How does a small protein grip a surface that offers few charges or hydrogen-bonding side chains? This site, on a carboxymuconolactone decarboxylase family protein from Actinomycetes, consists largely of aliphatic residues on helices, with arginines in the flanking loops. Nonpolar surfaces attract each other in water, but their shapes must also match.

Target sequence: MPPCAHSAAPDAGPGTPDRPITSTTISLVQLRAGQIVGSTYLAILHAGNLRTAGESEERIAAVATWRDAPYFTDAERAALALVEAVLRPGGAG

The starting design, an 84-residue minibinder: MSEEMREVLDEIARILEEEPPEEWAEKVRPVMEEYDRRAEEKGELDDVDTVIKALIDYFMEYAAKHKVDPERVRRAFREFIEAL

Structure prediction before any mutation:
């Protein structure tokens, strides 16, 4: 039986146990990629996808500053770090 | 995540360590194709595996189109595997 809890639980907050990555992780990565490359179109598109999937406005807004935000699991943070490593040469992100 | 995907991730990590960045996508492609073949034979797809595969495809596409710092990508990929 799959776990009862899923990555998109509302009001999860800091300290939520890690979850398997989900399709939400893809949209978080795509939103961050759009922000890095400076594409308003891609950023709006992927923020919209997250919103349609039921993600909070707080999580969506926090993607740009994910390092300092309490809204992401370890796996989500690692995926965001990886997209930054690939797209922001020479920077720590 | 399946054991097959764990083996894929370990092999990709080895490719990133051993190959120059311009060869990563080409070297990763047959690894993903073999994974796809085995998943097709089983007739079942693990939901987590599907997400990981999509992310790998994105990361490799981005790395092929951009000049990357290979040491930074290697470290970030290892940390990504460890977080799964």
């Amino acid at each position: 039986m799959p776990p009862c809890a899923h990555s998109a639980a509302p009001d999860a907050g800091p300290g939520t146990p890690d979850r398997p990555i989900t399709s939400t992780t893809i949209s978080l990565v795509q939103l961050r990629a759009g922000q890095i490359v400076g594409s308003t179109y891609l950023a709006i598109l992927h923020a919209g996808n997250l919103r349609t999937a039921g993600e909070s406005e707080e999580r969506i807004a926090a993607v740009a500053t994910w390092r300092d935000a309490p809204y992401f699991t370890d796996a989500e943070r690692a995926a965001l770090a990886l997209v930054e490593a690939v797209l922001r040469p020479g920077g720590a992100g | 995540m399946s054991e097959e995907m764990r083996e894929v991730l370990d092999e990709i990590a080895r490719i990133l360590e051993e190959e120059p960045p311009e060869e990563w996508a080409e070297k990763v492609r047959p690894v993903m194709e073999e994974y796809d073949r085995r998943a097709e034979e089983k007739g079942e797809l693990d939901d987590v595996d599907t997400v990981i595969k999509a992310l790998i495809d994105y990361f490799m596409e981005y790395a092929a189109k951009h000049k990357v710092d290979p040491e930074r990508v290697r470290r970030a990929f290892r940390e990504f595997i460890e977080a799964l």

The binder meets the target mainly through its third and fourth helices. Each candidate adds substitutions to the incumbent, the best design so far. All structures, and all verdicts on whether binding rises, falls or holds, are computed rather than measured.

## Candidate 1

Is the A54V, L55F, R72E variant expected to strengthen or weaken binding?

Prediction: Weaken it. Binder Val54 gains contact with target Ile26, while Phe55 leaves target Ile21 and reaches Ala79 and Leu82. R72E removes a like charge near target Arg67 but gives up hydrogen bonds to the target backbone at Arg88 and Gly91. The losses may outweigh the new packing.

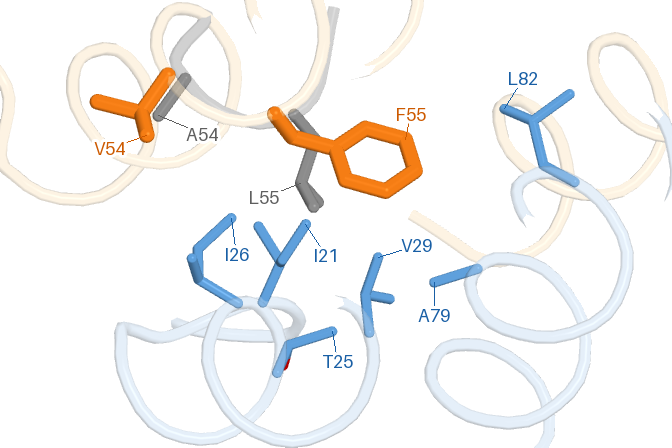
L55F and A54V near target Ile21, Ile26 and Leu82, with old side chains gray, new ones orange and target residues blue. In every panel, a dashed line is a polar contact in that particular model; the text goes by what most predictions agree on, which may be fewer bonds.

## Candidate 2

Do V48L and A76L raise, lower or preserve binding?

Prediction: They raise it. Binder Val48 only grazes target Pro20 and Ile21, whereas the longer leucine rests against both. On helix 4, A76L trades target Leu82 for Ala81. Extra nonpolar reach plausibly helps, and both substitutions carry forward in the new incumbent.

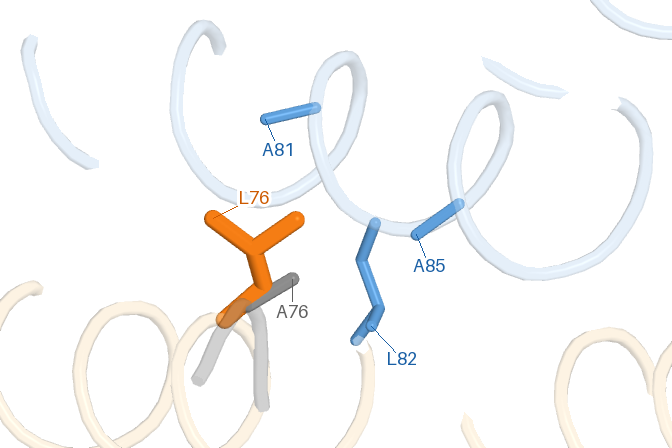
A76L beside target Ala81, Leu82 and Ala85.

## Candidate 3

Can you introduce L48F, V73M and L76M without losing binding?

Prediction: No, binding likely drops sharply. The replaced residues touch target Pro20, Ile21, Ala81, Ala85 and Val86. The new ones are also nonpolar, but the variant cannot be placed reliably, so contacts offer no explanation.

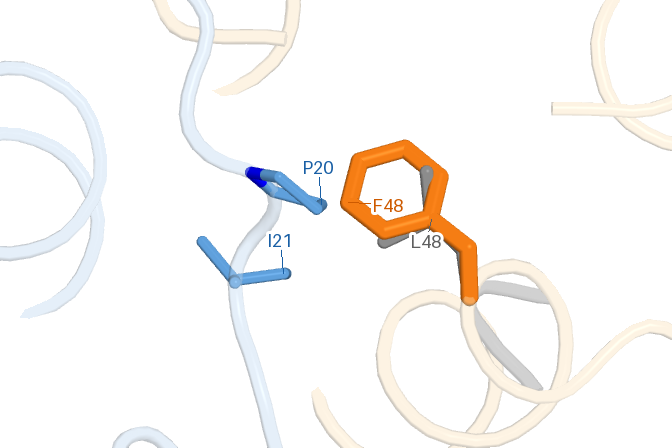
L48F, overlaid on the incumbent's pose, beside target Pro20 and Ile21.

## Candidate 4

With L48F, F59M and L76Y, is binding stronger or weaker?

Prediction: Much weaker. Binder Phe48 and Tyr76 extend their contacts, but Met59 gives up target Ala79 and Val83 for Val86. Binder Tyr58 also loses its hydrogen bond to target Gln30. Peripheral gains, including a salt bridge from binder Asp46 to target Arg19, apparently cannot offset a disturbed centre.

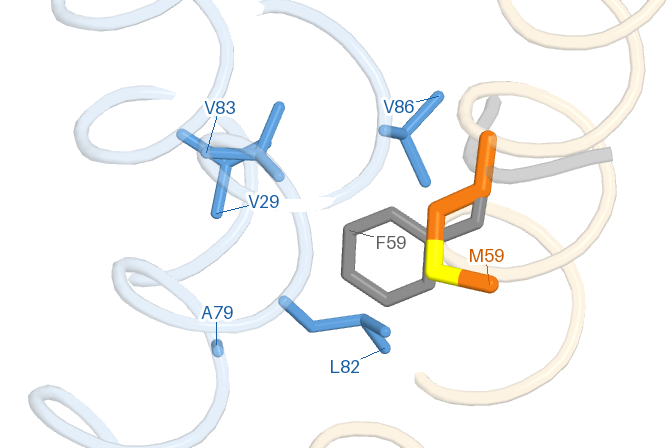
F59M among target Ala79, Leu82, Val83 and Val86.

## Candidate 5

What happens when the binder carries L76F, F80V and L84I?

Prediction: Binding probably deteriorates badly. In the incumbent, the Phe80 ring spans target Ile21, Ala78, Ala79 and Leu82. Valine may be too short to do so, though no trustworthy pose emerges to confirm this.

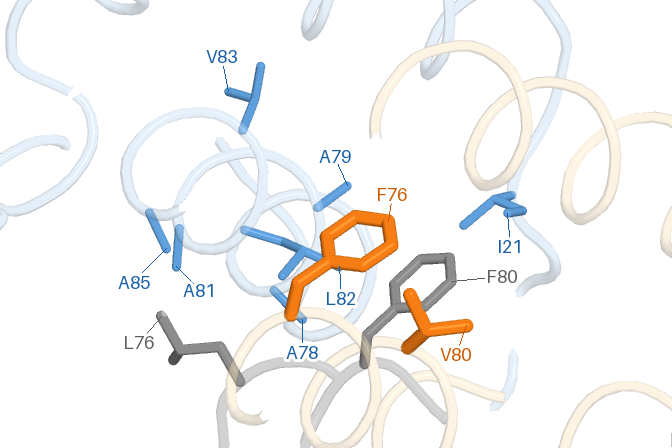
F80V and L76F, overlaid on the incumbent's pose, near target Ile21, Ala78 and Leu82.

## Candidate 6

After V51D, Y62D and A63R, how well does the design bind?

Prediction: About as well as before. Binder Asp51 forms a salt bridge with target Arg19 and a hydrogen bond to the backbone of target Ser23. Binder Arg63 reaches target Leu87, but Y62D erases broad packing, and the hydrogen bond to target Gln30 disappears. Gains and losses seem to cancel, and the incumbent stays.

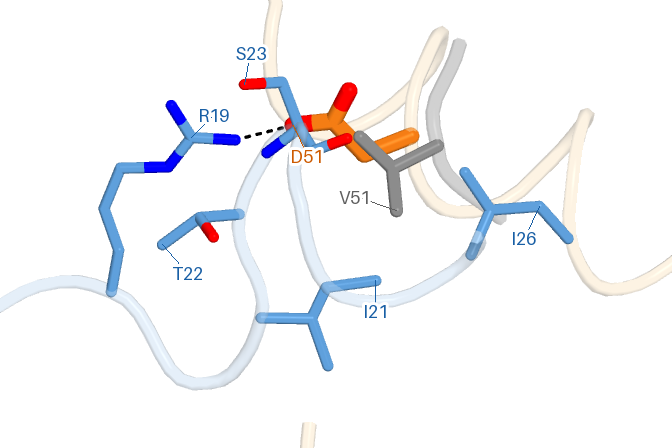
V51D near target Arg19, Ile21 and Ser23.

## Candidate 7

Should L76I, A83M and L84Y strengthen or weaken binding?

Prediction: Weaken it greatly. The original side chains lie against target Ala81, Ala75 and Ile21, respectively. Bulkier residues might crowd the binder's C-terminal end, but the modelled complex is too uncertain to say.

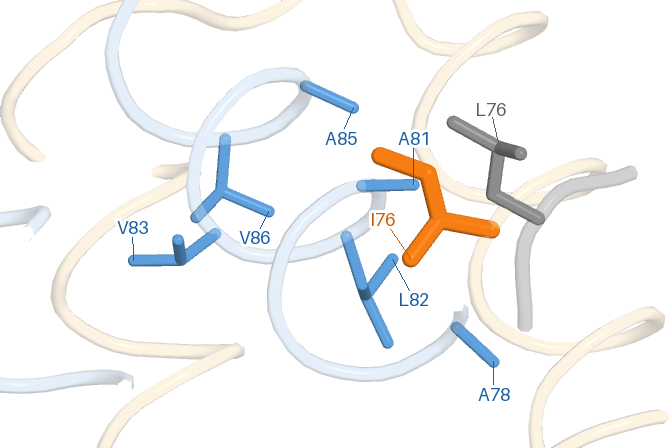
L76I, overlaid on the incumbent's pose, near target Ala81, Leu82 and Ala85.

## Candidate 8

Do V51I, F77L and F80N raise, lower or preserve binding?

Prediction: They lower it steeply. No dependable pose results. F80N is a reasonable suspect, since it puts a small polar amide where a ring covers target Ile21 and Leu82, but its effect is not isolated.

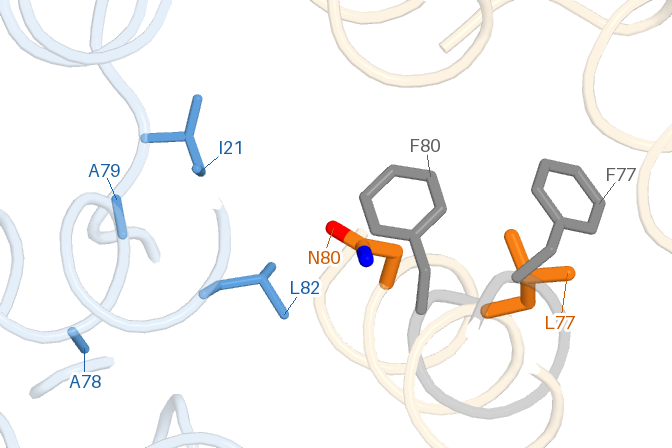
F80N and F77L near target Ile21, Ala78, Ala79 and Leu82.

## Candidate 9

Can you order the Y58W, F77L, E79Y variant without worrying about binding?

Prediction: No, binding likely falls a long way. Y58W abandons target Ile26 and the Gln30 hydrogen bond for Ala33 and Leu87, and the binder shifts. Its Leu77 and Tyr79 find no lasting contact. The larger indole may not fit where tyrosine sits.

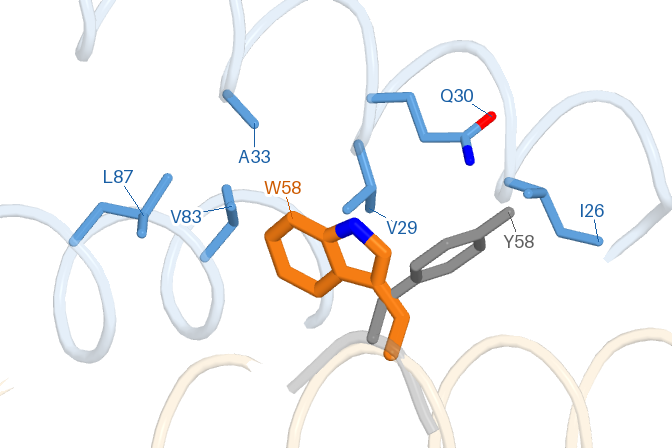
Y58W among target Ile26, Gln30, Ala33 and Leu87.

## Candidate 10

Which word fits binding with L55I, L76F and F80W: stronger or weaker?

Prediction: Weaker, by a wide margin. Binder Leu55 normally meets target Ile26 and Val29, while Leu76 and Phe80 face the target helix bearing Ala81. The variant's placement is unresolved, suggesting that hydrophobicity alone is not enough.

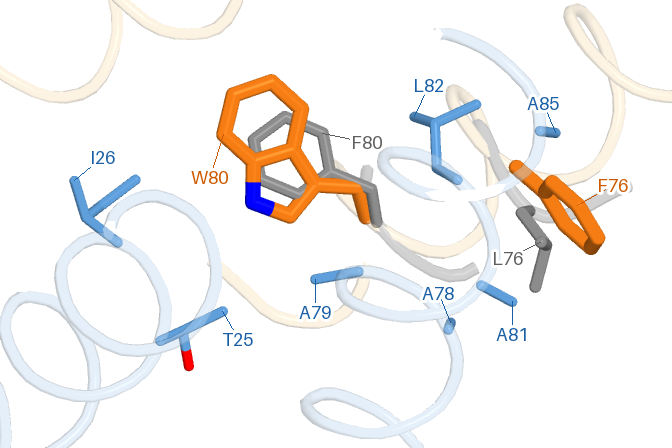
F80W and L76F near target Ala78, Ala81 and Leu82.

## Candidate 11

What becomes of binding with A63G, F77I and F80E?

Prediction: It probably deteriorates severely. With no credible pose, only general chemistry guides us. Glutamate would bring a charge against nonpolar target Ile21 and Leu82, while glycine removes a methyl group touching target Val86 and may loosen helix 3.

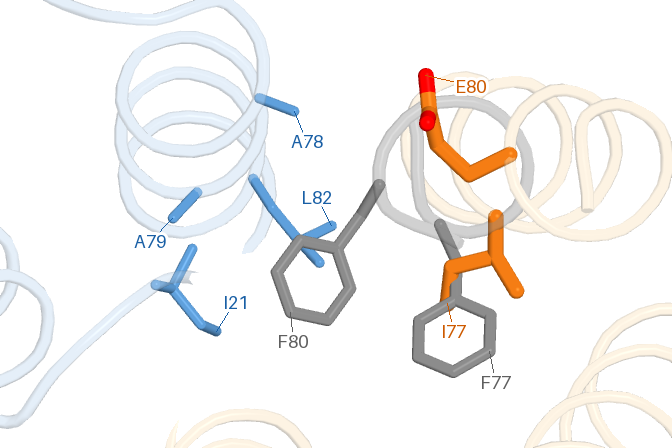
F80E and F77I, overlaid on the incumbent's pose, near target Ile21 and Leu82.

## Candidate 12

After A63S, R72I and F80Y, how well does the design bind?

Prediction: Far less well. Hydroxyls arrive at positions facing target Val86 and Leu82, and the arginine that hydrogen-bonds to the backbone of target Arg88 is gone. Any of these could matter, as the new contacts cannot be established.

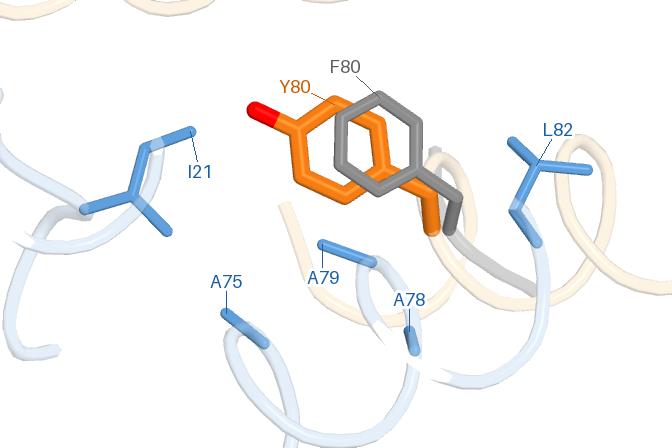
F80Y, overlaid on the incumbent's pose, near target Ile21, Ala75 and Leu82.

## Candidate 13

Are F59Y and L76D expected to strengthen or weaken binding?

Prediction: Weaken it drastically. Binder Phe59 sits against target Ala79, Leu82 and Val83, and Leu76 against target Ala81. None of those side chains can satisfy a hydroxyl or carboxylate, which may be why no convincing complex appears.

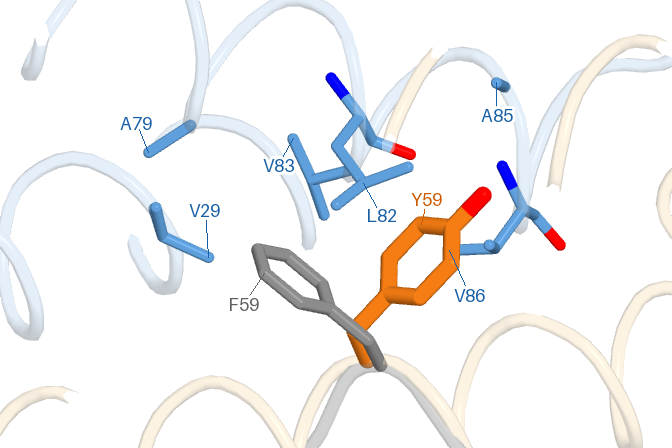
F59Y, overlaid on the incumbent's pose, among target Ala79, Leu82 and Val83.

## Candidate 14

Do Y62T, V68L and F80Y raise, lower or preserve binding?

Prediction: They lower it greatly. Threonine probably cannot match the reach of binder Tyr62 across target Ala33, Val83, Val86 and Leu87, though the pose is uncertain. Candidate 6 tolerates losing that ring, so suspicion also falls on the recurring F80Y.

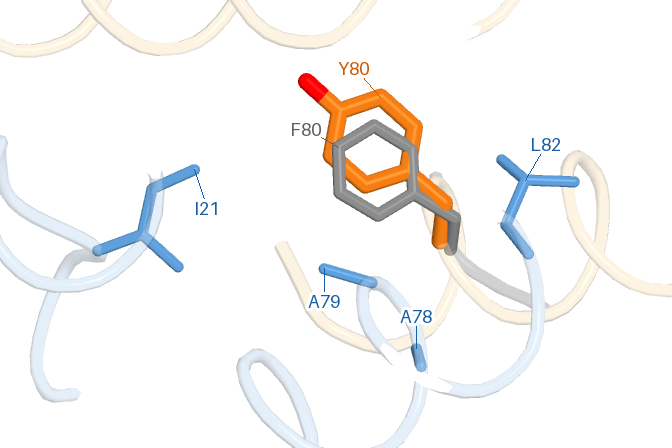
F80Y, overlaid on the incumbent's pose, beside target Ala78, Ala79 and Leu82.

## Candidate 15

Can you make V51L, R72E and V73L without sacrificing binding?

Prediction: No, expect a large drop. Glutamate cannot replace the hydrogen bond donated to the backbone of target Arg88, and V73L might crowd target Ala85 and Val86. Without a reliable structure, both ideas remain guesses.

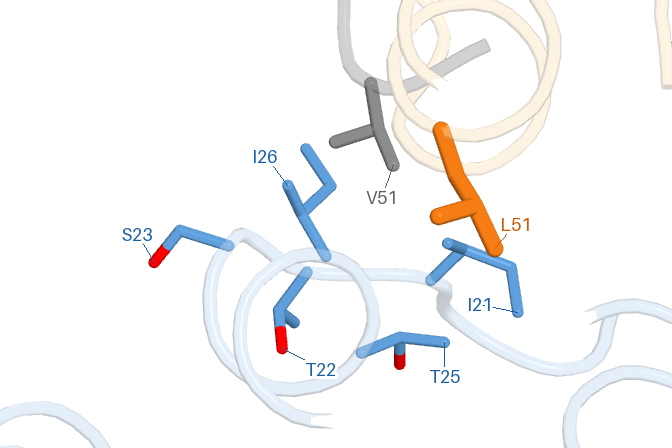
V51L near target Ile21, Thr22 and Ile26.

## Candidate 16

With V51L, V68P and F77Y, is binding stronger or weaker?

Prediction: Stronger. Binder Leu51 keeps valine's contacts and adds target Ser23, while Tyr77 settles against target Leu82, which phenylalanine only brushes. Binder Pro68 retains target Val86, and its neighbour Lys67 gains a backbone-to-backbone hydrogen bond with target Gly90, perhaps because proline steadies the loop. Although the bond to target Arg88 and some packing are lost, all three substitutions carry forward in the new incumbent.

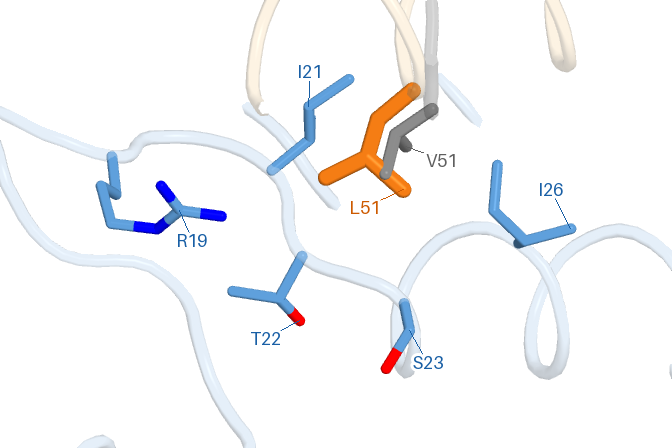
V51L near target Ile21, Thr22, Ser23 and Ile26.

## Candidate 17

What happens when the binder carries L55F and Y58L?

Prediction: Binding probably deteriorates sharply. Binder Phe55 spreads onto target Ala79, Leu82 and Val83, possibly displacing binder Phe59, which loses target Val83. Binder Leu58 touches target Gln30 but cannot hydrogen-bond to it, and the bond to target Gly90 also goes.

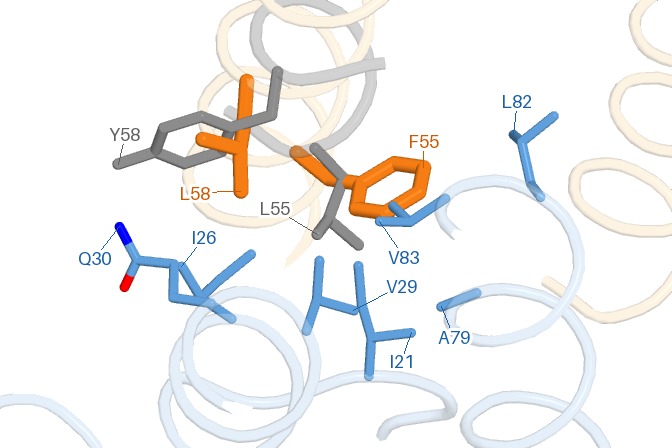
L55F and Y58L among target Ile26, Gln30, Leu82 and Val83.

## Candidate 18

After A13G, L55F and H66L, how well does the design bind?

Prediction: Much less well. Binder position 13 lies off the interface, and H66L preserves contact with target Leu87. Binder Phe55 leaves target Ile26 for Ala79 and Leu82. The binder moves, breaking Tyr58's hydrogen bond to target Gln30 and Phe59's contact with target Val83, which again suggests crowding.

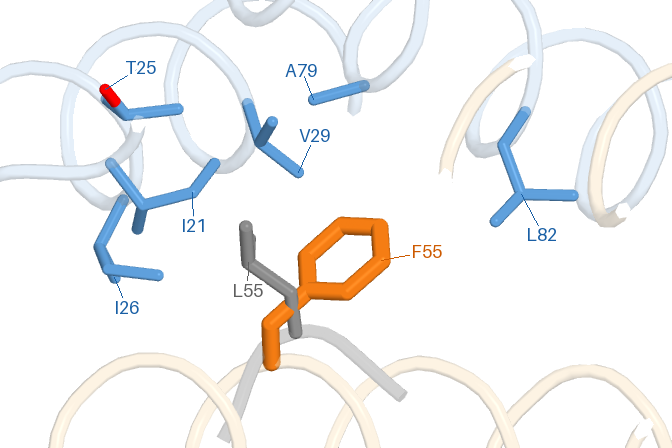
L55F among target Ile26, Val29, Ala79 and Leu82.

## What the target wants

The best design is candidate 16, which carries V48L, V51L, V68P, A76L and F77Y and is predicted to bind far better than the start.

Its sequence: MSEEMREVLDEIARILEEEPPEEWAEKVRPVMEEYDRRAEEKGELDDLDTLIKALIDYFMEYAAKHKPDPERVRRLYREFIEAL

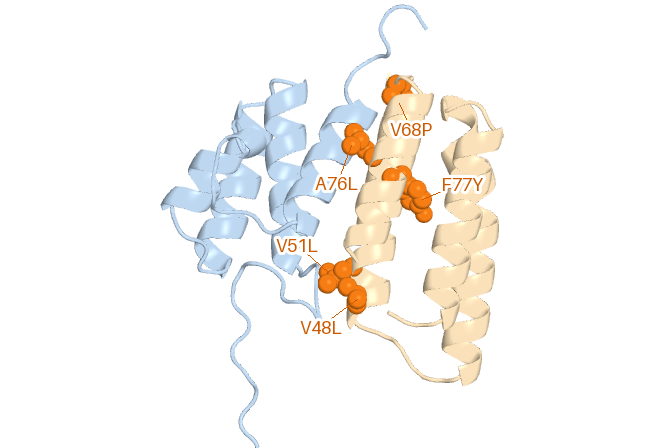
The final complex, with the target pale blue, the binder pale orange and side chains that differ from the start as orange spheres.

Every candidate combines substitutions, so lessons about single positions are inferences. The predictions favor a nonpolar centre: binder Leu55 against target Ile26 and Val29, Phe59 against target Leu82 and Val83, and Phe80 against target Ala78, Ala79 and Leu82. Binder Tyr58 adds a hydrogen bond to target Gln30 and binder Tyr62 adds broad packing, though candidate 6 suggests that their loss can be offset.

Around this centre, the predictions favor modest growth: leucines at binder positions 48 and 51 along the target's Ile21 loop, leucine at 76 and tyrosine at 77 beside target Leu82, and proline at 68 against target Val86.

They disfavor designs that replace binder Phe59 or Phe80, even with other aromatics, put phenylalanine at 48 or 55, or exchange Tyr58 or Leu76. Avoid extra bulk or polarity in the centre, and extend the edges gently.